A glutamate flanked by two cysteines sits on a strand of the target, an EGF-like domain-containing protein from Trichinella. The binder is an antibody Fv with a heavy chain (HC) and a light chain (LC). All structures and outcomes here are computed predictions, not laboratory measurements.

Target: MEHNETCTKNGGTIIKTEAGYFCECDDSRHGILCEKNYTFCEDHPNICQNGGKCFNAGSSYICSCTSDFQGVNCTIRK

Starting design: VH: QVQLVESGGGLVQPGGSLRLSCAASGFTVSNYRMSWVRQAPGKGLEWVSAIKPLKGSTYYADSVKGRFTISRDNSKNTLYLQMNSLRAEDTAVYYCARANPFSPPKTEFEVWGQGTLVTVSS VL: QSALTQPASVSGSPGQSITISCTGTSSDVILDDEVSWYQQHPGKAPKLMIYGVSKRPSGVSNRFSGSKSGNTASLTISGLQAGDEADYYCSSPARTKYKVVFGTGTKVEIK

This is the structural model for those sequences.
């Protein structure tokens, strides 16, 4: 009961299944009751290599690379 | 009880098309995250595609995006993978899998079918 | 396309313990805290053995244990038995949480 209210309050959808109830999140949230926003950079502290800085972007991220590196994760030397 | 059975695999020429089916029993397929995972002969596992429960947002590996389409027919409790523009590199055993809905990432596959072989060769 | 790195094979004698490593790679694959391990016998579908780094599904022997340190996860099989001879794959969520990356696979051999 209280879990269902928490799920829907967080924008999740309650799904009744043969194994029980669970909370289905949209792409911007996670956690069993969708209670957490995506914190990609905090969950993956070293994803931006070679001194690059990580910024959260929805359910994904963006790396800001140093001047000597490029690529999605700053792994390619210029 | 809970079972997934793949079918529709076979021999097809490059550039051809094939539709795989995954019949589910013991649960309602639209209530779960469902995935296709493939394995080339003698090689490792590769995730291919997923469909979310209910509204059914779809996701694809880069290697198949634009060529493959995951879908389901809720009246038949069946998951599908439409494969177009097939290439030799698509040769694999294709598994359907059901994710664990009670694990936070919902990407751990707790139920698997036995697979269906797709061979792309001239 | 990207894969988590595992040794190609690991061998041990009956009753020994062995450890299989799984390491995130450079630009495309980061190992996070939602690591899973699958066992696959020849001709069979994979079976989930470990999820969430160290949790076992119901019905999986406590001889199987998982851990993670930094960008490397480990599966340890204690009391090695003939039935443990199989291929083992780790997996982790990819850049988008709903996509999955598997490891390269490790063949466990019993001498």
């Amino acid at each position: 009961m209280e879990h269902n209210e928490t799920c829907t309050k967080n924008g999740g959808t309650i799904i009744k299944t043969e194994a029980g109830y669970f909370c289905e999140c949209d792409d911007s949230r996670h956690g069993i009751l969708c209670e957490k926003n995506y914190t990609f950079c905090e969950d993956h502290p070293n994803i931006c290599q070679n001194g690059g800085k990580c910024f959260n972007a929805g359910s994904s991220y963006i790396c800001s690379c140093t001047s000597d590196f490029q690529g999605v994760n700053c792994t390619i030397r210029k | 009880q809970v079972q997934l059975v793949e079918s529709g695999g076979g021999l097809v020429q490059p550039g051809g098309s094939l539709r795989l089916s995954c019949a589910a029993s013991g649960f309602t397929v639209s209530n779960y995250r469902m995935s296709w995972v493939r394995q080339a002969p003698g090689k490792g596992l590769e995730w291919v595609s997923a469909i979310k429960p209910l509204k059914g947002s779809t996701y694809y590996a880069d290697s198949v995006k634009g060529r493959f389409t995951i879908s389901r027919d809720n009246s038949k409790n069946t998951l599908y993978l439409q494969m177009n523009s097939l290439r030799a590199e698509d040769t694999a055993v294709y598994y359907c899998a059901r994710a664990n809905p009670f694990s936070p990432p919902k990407t751990e596959f707790e139920v698997w079918g036995q697979g269906t072989l797709v061979t792309v060769s001239s | 396309q990207s894969a988590l790195t595992q040794p190609a094979s690991v061998s041990g004698s009956p009753g020994q313990s062995i450890t299989i490593s799984c390491t995130g790679t450079s630009s495309d694959v980061i190992l996070d805290d939602e690591v899973s391990w699958y066992q696959q016998h020849p001709g069979k579908a994979p079976k989930l053995m470990i999820y969430g780094v160290s949790k076992r599904p119901s019905g999986v022997s406590n001889r199987f244990s998982g851990s993670k340190s930094g960008n490397t996860a480990s599966l340890t099989i204690s009391g090695l038995q003939a039935g443990d001879e199989a291929d083992y794959y780790c997996s982790s969520p990819a850049r988008t949480k709903y996509k999955v990356v598997f490891g390269t696979g490790t063949k466990v051999e019993i001498k």

Numbering is sequential along each chain, and residues without an HC or LC label belong to the target. Initially, HC Arg33, HC Lys52 and HC Lys106 form salt bridges with that glutamate, Glu24. The HC also covers Ile15 and Phe22, while the LC reaches Tyr38, His44 and Tyr61. Each candidate is built on and compared with the template, the best design so far.

Consider first HC p.Phe27Ala + HC p.Tyr59Trp. Predicted binding does not appreciably change, and the template stays. HC position 27 only grazes Glu18 with either side chain. In CDR-H2, the tryptophan gives up the tyrosine's hydrogen bond to Asp27, which suggests that this bond is dispensable here.

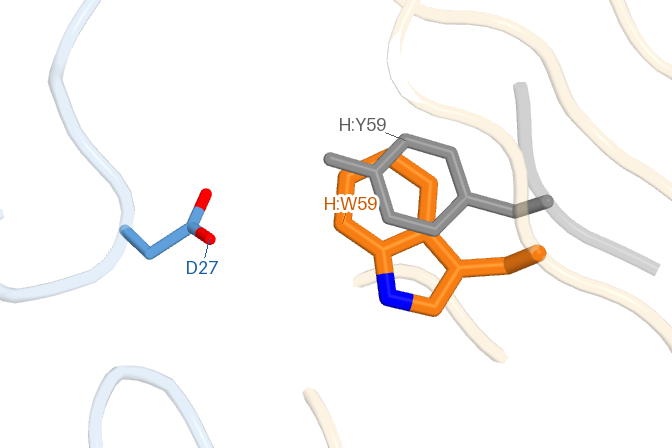
HC p.Tyr59Trp beside Asp27, with the old side chain gray, the new one orange and target residues blue. Dashes in these pictures mark polar contacts in a single prediction; the description keeps to bonds found in a majority of the models.

HC p.Thr28Val + HC p.Tyr32Leu + HC p.Phe102Tyr + LC p.Arg95Lys is predicted to make a looser binder. The candidate cannot be placed reliably, so its contacts are unknown. The CDR-H1 edits remove hydroxyls from residues that bonded to Thr17 and Glu18. The others alter residues lying against Ala19 through Phe22 (HC Phe102) and against Tyr61 and Val72 (LC Arg95). No single cause can be assigned.

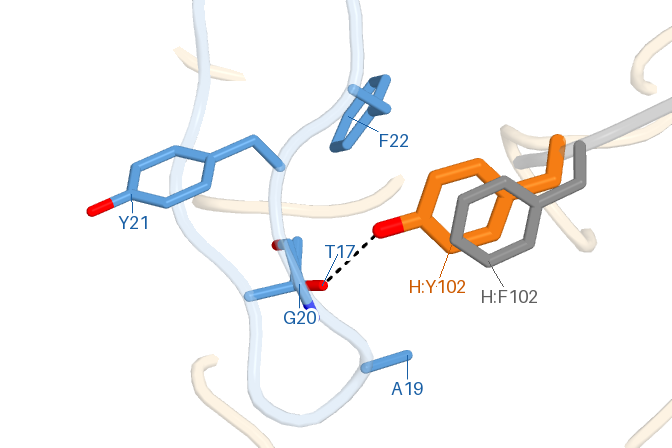
HC p.Phe102Tyr with Thr17, Ala19, Gly20, Tyr21 and Phe22.

The complex with HC p.Tyr32Phe + HC p.Pro53Thr is expected to be less tight than the template's. Its orientation is again uncertain. Phenylalanine lacks the hydroxyl available to Thr17 and Glu18, while threonine replaces a rigid CDR-H2 proline resting against Ile15 and Glu24. Either could contribute.

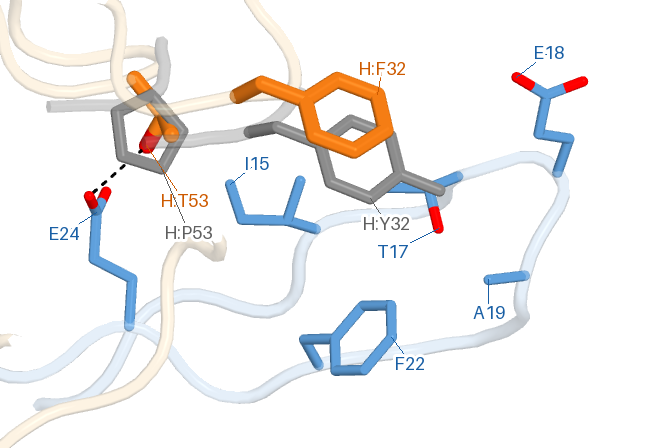
HC p.Pro53Thr + HC p.Tyr32Phe with Ile15, Thr17, Glu18, Phe22 and Glu24.

The edits LC p.Ser27Arg + LC p.Lys97Arg raise predicted affinity, and this candidate becomes the template. In CDR-L3, the lysine lay against Tyr38; the arginine also reaches Phe40 and Ser59 and pairs its backbone with that of Ser59. A flat guanidinium group suits aromatic neighbors, making this the likelier contributor, since LC Arg27 only skims the area around Asn73.

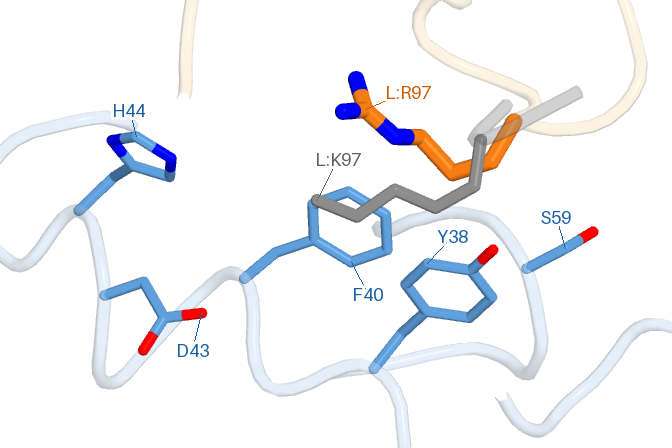
LC p.Lys97Arg with Tyr38, Phe40, His44 and Ser59.

For HC p.Lys106Arg + LC p.Thr96Glu against the template, the predicted binding advantage goes to the template. In CDR-H3, the arginine keeps the lysine's hydrogen bond to the Cys23 backbone but loses the Glu24 salt bridge. LC Glu96 hardly meets Ser60, and LC Arg97 loses its backbone bond to Ser59. These losses may explain the decline.

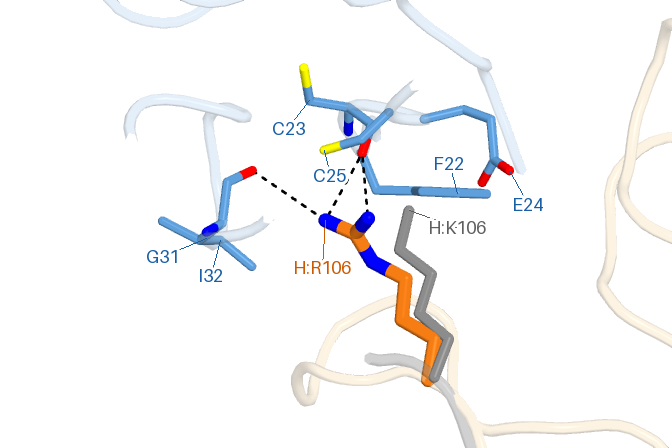
HC p.Lys106Arg with Cys23, Glu24, Gly31 and Ile32.

With HC p.Ser57Lys + HC p.Lys106Arg + LC p.Arg27Ser + LC p.Tyr98Gln, the modelled hold on the target is stronger, and all four edits carry forward. HC Lys57 forms a salt bridge with Asp27 where serine had no lasting contact, while LC Gln98 largely vacates the tyrosine's place against that residue. HC Arg106 again gives up the Glu24 bridge, but now bonds to the backbones of Gly31 and Ile32 as well as Cys23, so its value appears to depend on context. LC position 27 returns to serine and remains peripheral.

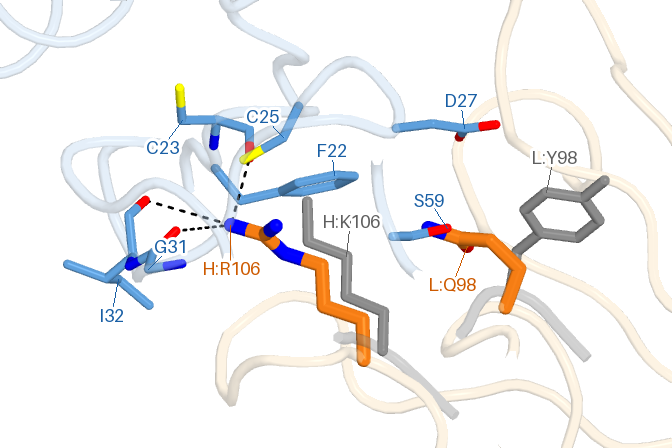
HC p.Lys106Arg + LC p.Tyr98Gln with Cys23, Asp27, Gly31, Ile32 and Ser59.

Next comes HC p.Tyr32Trp + HC p.Tyr59Leu. It hurts predicted binding. The tryptophan trades a hydrogen bond to Thr17 for one to Glu18 and extends to Ala19, while the leucine loses touch with Asp27. HC Phe102 also leaves Gly20, and LC Arg97 rests less closely on Ser59. The lost Asp27 bond is unlikely to be the whole explanation, because the earlier tryptophan at HC position 59 lacked it too.

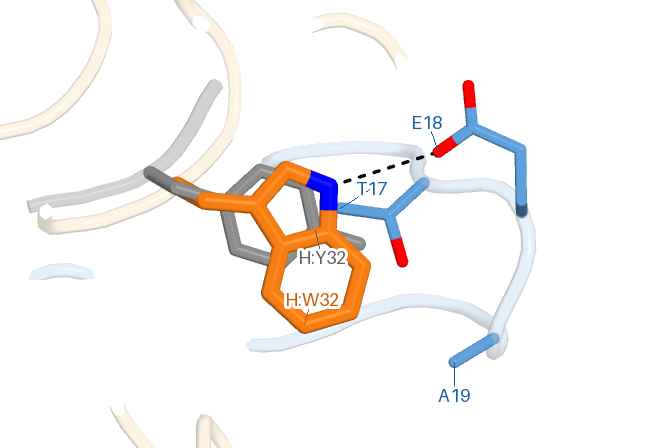
HC p.Tyr32Trp with Thr17, Glu18 and Ala19.

HC p.Leu54Gly + HC p.Pro104Ser + LC p.Ala94Gly + LC p.Arg97Tyr yields a binder computed to be looser. LC Tyr97 preserves the arginine's contacts, and LC position 94 has no steady partner either way. The losses lie in the HC: glycine leaves Ile15 mostly uncovered, serine abandons the proline's contacts with Gly31 and Ile32, and HC Arg106 loses its bonds to Cys23 and Ile32. Together these plausibly weaken the interface.

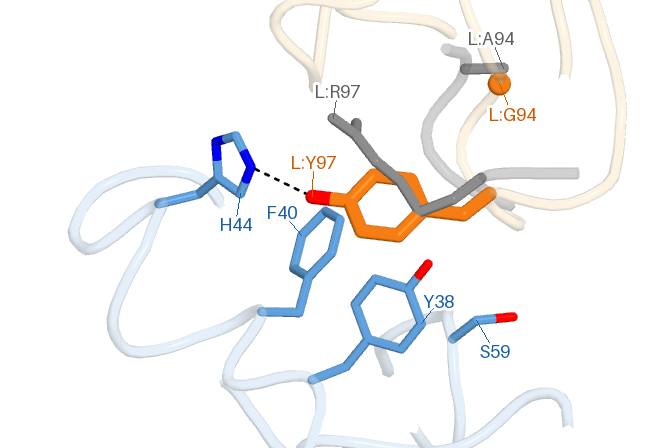
LC p.Arg97Tyr + LC p.Ala94Gly with Tyr38, Phe40, His44 and Ser59.

The complex with LC p.Leu31Gln + LC p.Thr96Leu is predicted to be much less tight. In CDR-L1, the leucine nestled against helical Phe40 and nearby His44, whereas glutamine only brushes His44. LC Leu96 gains contact with Ser60, but this apparently cannot offset a polar amide at a ring-lined patch.

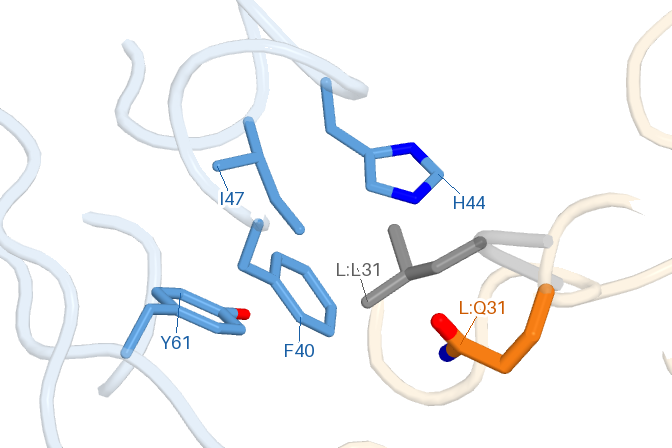
LC p.Leu31Gln with Phe40, His44, Ile47 and Tyr61.

The edits HC p.Arg106Asp + LC p.Leu31Lys sharply lower computed affinity. No dependable binding geometry emerges. Aspartate cannot donate the arginine's hydrogen bonds to the Cys23, Gly31 and Ile32 backbones, and would bring negative charge near Glu24. Lysine puts a charge where leucine met Phe40 and His44. Both are plausible liabilities.

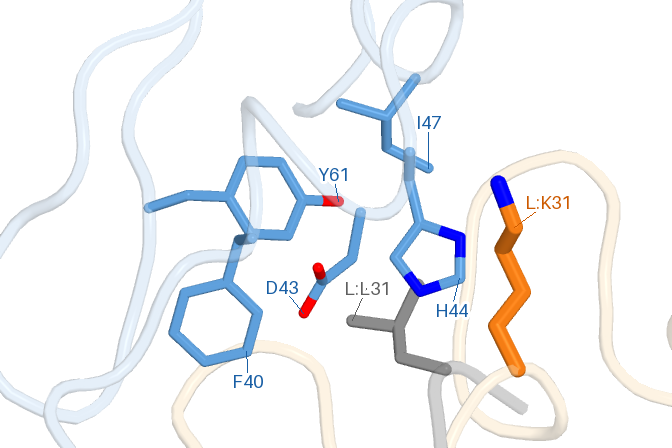
LC p.Leu31Lys, laid onto the template's pose, with Phe40, His44, Ile47 and Tyr61.

Between HC p.Asn31Phe + HC p.Arg106Gln + LC p.Arg97His and the template, predicted binding favors the template. HC Phe31 covers Ile15 and Thr17 but loses the asparagine's bond to the Lys16 backbone. HC Gln106 bonds to Glu24 in place of the arginine's backbone partners. LC His97 retains Tyr38, Phe40 and the Ser59 pairing, while LC Arg95 loses a bond to the Tyr61 backbone. The lost backbone bonds may outweigh the gains.

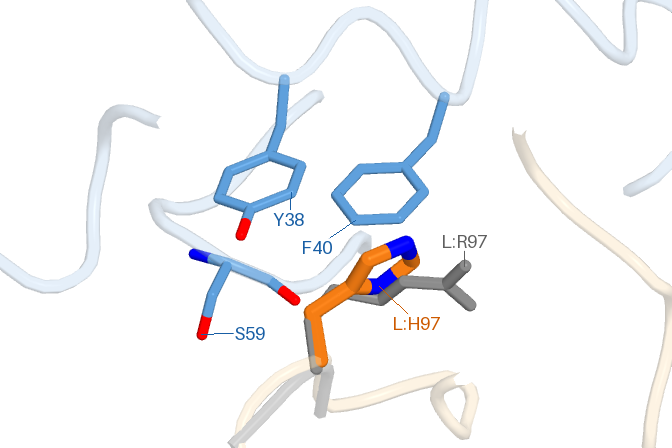
LC p.Arg97His with Tyr38, Phe40 and Ser59.

With HC p.Pro53Leu + HC p.Tyr59Glu, the expected hold on the target is far weaker. The model settles on no trustworthy arrangement. Glutamate replaces a hydrogen-bond partner of Asp27 with a like charge, and leucine may disturb the loop shape that held proline against Ile15 and Glu24.

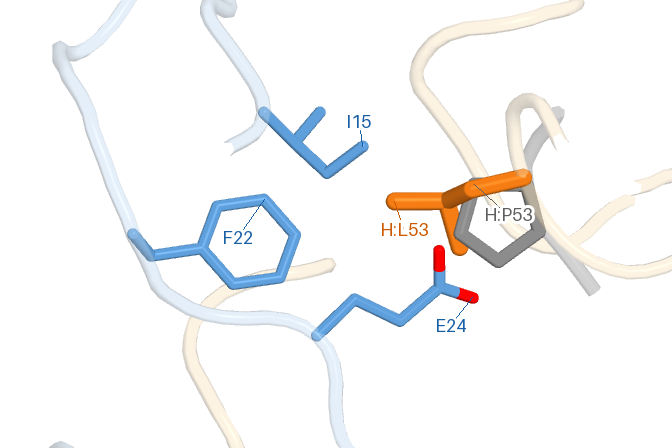
HC p.Pro53Leu with Ile15, Phe22 and Glu24.

Now take HC p.Gly26Glu + HC p.Asn31Asp + HC p.Phe102Pro + LC p.Ser26Gly. It greatly hurts predicted binding, and the binder shifts on the target. HC Asp31 loses the Lys16 bond and sits close to the like-charged Glu18, which HC Glu26 also skirts and HC Thr28 releases. HC Pro102 keeps only Phe22 from the stretch the phenylalanine covered, and LC Gly26 loses a backbone bond to Asn73. Repulsion and reduced burial probably combine.

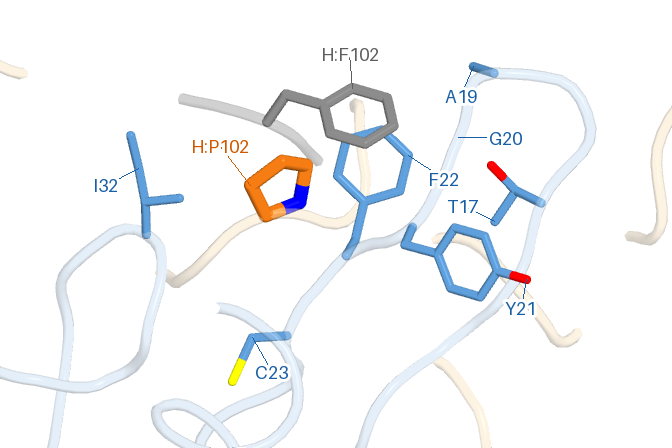
HC p.Phe102Pro with Ala19, Gly20, Tyr21 and Phe22.

HC p.Tyr32His + HC p.Leu54Ser + HC p.Pro101Arg + HC p.Pro104Ala is predicted to make a far looser binder. Its placement is unresolved. The original residues covered Thr17, Ile15, Phe22 and the Gly31–Ile32 loop, respectively. Losing nonpolar surface and two CDR-H3 prolines at once could cost both fit and rigidity.

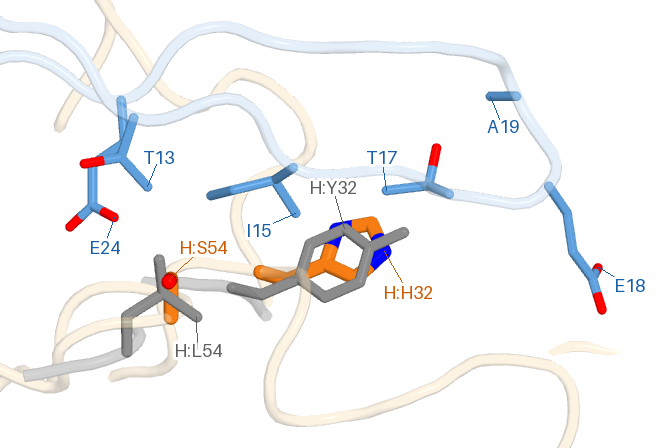
HC p.Tyr32His + HC p.Leu54Ser with Thr13, Ile15, Thr17 and Glu18.

The complex with HC p.Gly26Ser + HC p.Tyr32His is computed to be about as tight as the template's, which is retained. HC Ser26 stays marginal to Glu18. Histidine still lies against Thr17 but without the tyrosine's hydrogen bond, suggesting that the ring matters more than the hydroxyl. It is therefore unlikely to explain the preceding decline alone.

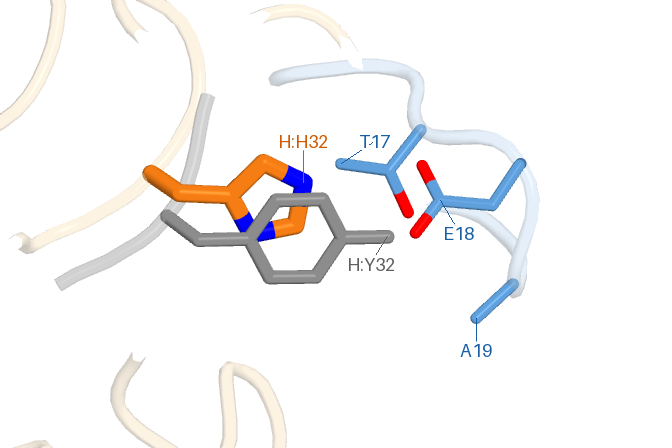
HC p.Tyr32His with Thr17, Glu18 and Ala19.

The edits HC p.Pro105Tyr + LC p.Thr96Glu increase modelled affinity and enter the template. Where proline had no lasting partner, the tyrosine ring meets His30 and Tyr38, and neighboring HC Pro104 gains a backbone bond to Gly31. LC Glu96 lies against Ser59 and Ser60, which threonine only grazed, and hydrogen-bonds to Ser59. These gains seem to outweigh the loss of HC Thr28's bonds to Glu18. The same glutamate appeared in an earlier, weaker candidate, so it is not favorable in every setting.

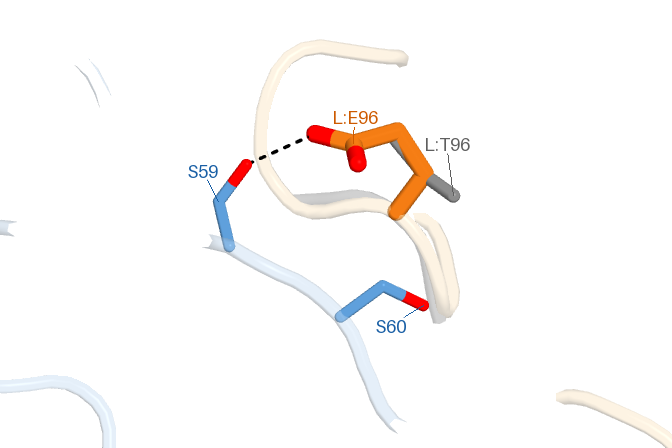
LC p.Thr96Glu with Ser59 and Ser60.

For HC p.Tyr32Glu + LC p.Glu96Asp against the template, the template has a large predicted binding advantage. The candidate's contacts cannot be assigned with confidence. Glutamate replaces the ring over Thr17 with a negative charge near Glu18, and the shorter aspartate may fail to reach Ser59.

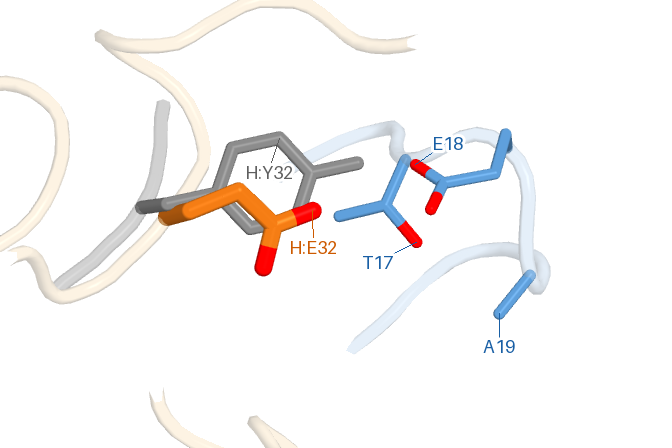
HC p.Tyr32Glu with Thr17, Glu18 and Ala19.

With HC p.Tyr32Phe + HC p.Pro104Ser + LC p.Asp28Tyr, the predicted hold is stronger, and the edits are kept. HC Phe32 gives up the Thr17 hydrogen bond but rests against both Thr17 and Phe22. HC Ser104 keeps the Gly31 backbone pairing and adds a bond to His30. LC Tyr28 only brushes Asn73, although LC Leu31 settles against Phe40, His44 and Ile47 as LC Ile30 withdraws. Both HC edits occurred in weaker candidates, so their surroundings probably matter.

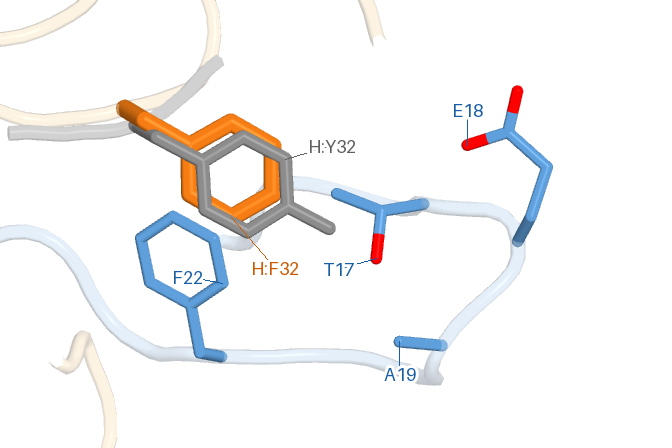
HC p.Tyr32Phe with Thr17, Glu18, Ala19 and Phe22.

This candidate is the best overall, with a confidently modelled interface and far better predicted binding than the start. It carries HC p.Tyr32Phe + HC p.Ser57Lys + HC p.Pro104Ser + HC p.Pro105Tyr + HC p.Lys106Arg + LC p.Asp28Tyr + LC p.Thr96Glu + LC p.Lys97Arg + LC p.Tyr98Gln.

Final design: VH: QVQLVESGGGLVQPGGSLRLSCAASGFTVSNFRMSWVRQAPGKGLEWVSAIKPLKGKTYYADSVKGRFTISRDNSKNTLYLQMNSLRAEDTAVYYCARANPFSSYRTEFEVWGQGTLVTVSS VL: QSALTQPASVSGSPGQSITISCTGTSSYVILDDEVSWYQQHPGKAPKLMIYGVSKRPSGVSNRFSGSKSGNTASLTISGLQAGDEADYYCSSPARERQKVVFGTGTKVEIK

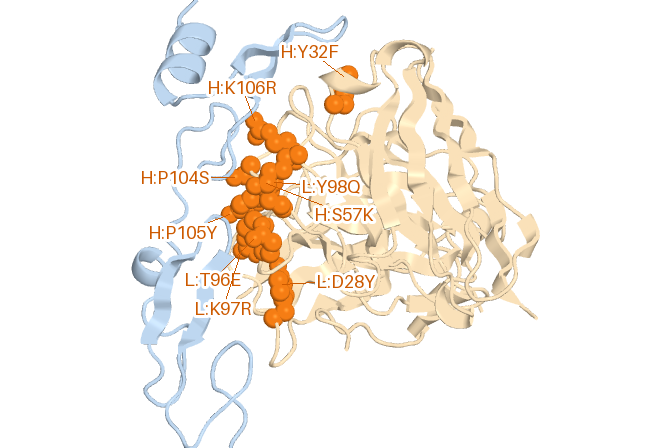
The final complex, with the target pale blue, the binder pale orange and side chains that differ from the start as orange spheres.

Because edits came in groups, the preferences at individual positions are inferences. The predictions favor positive charge at the acidic Glu24 and Asp27, supplied by HC Lys52 and HC Lys57, with HC Arg106 donating hydrogen bonds to the adjacent backbone. They favor nonpolar cover over Ile15, Thr17 and Phe22 from HC Pro53, HC Leu54, HC Pro101, HC Phe102 and a moderately sized ring at HC position 32.

Around His30 and Tyr38, they favor an aromatic HC Tyr105 beside a small, hydrogen-bonding HC Ser104. The Phe40 patch suits a hydrophobic LC Leu31 and a long, flat-ended LC Arg97, while LC Arg95 and LC Glu96 secure the stretch from Ser59 to Tyr61. The predictions disfavor acidic side chains near Glu18, Glu24 or Asp27, polar or charged replacements for LC Leu31, and removal of HC Pro53 or the nonpolar bulk over Ile15 and Phe22.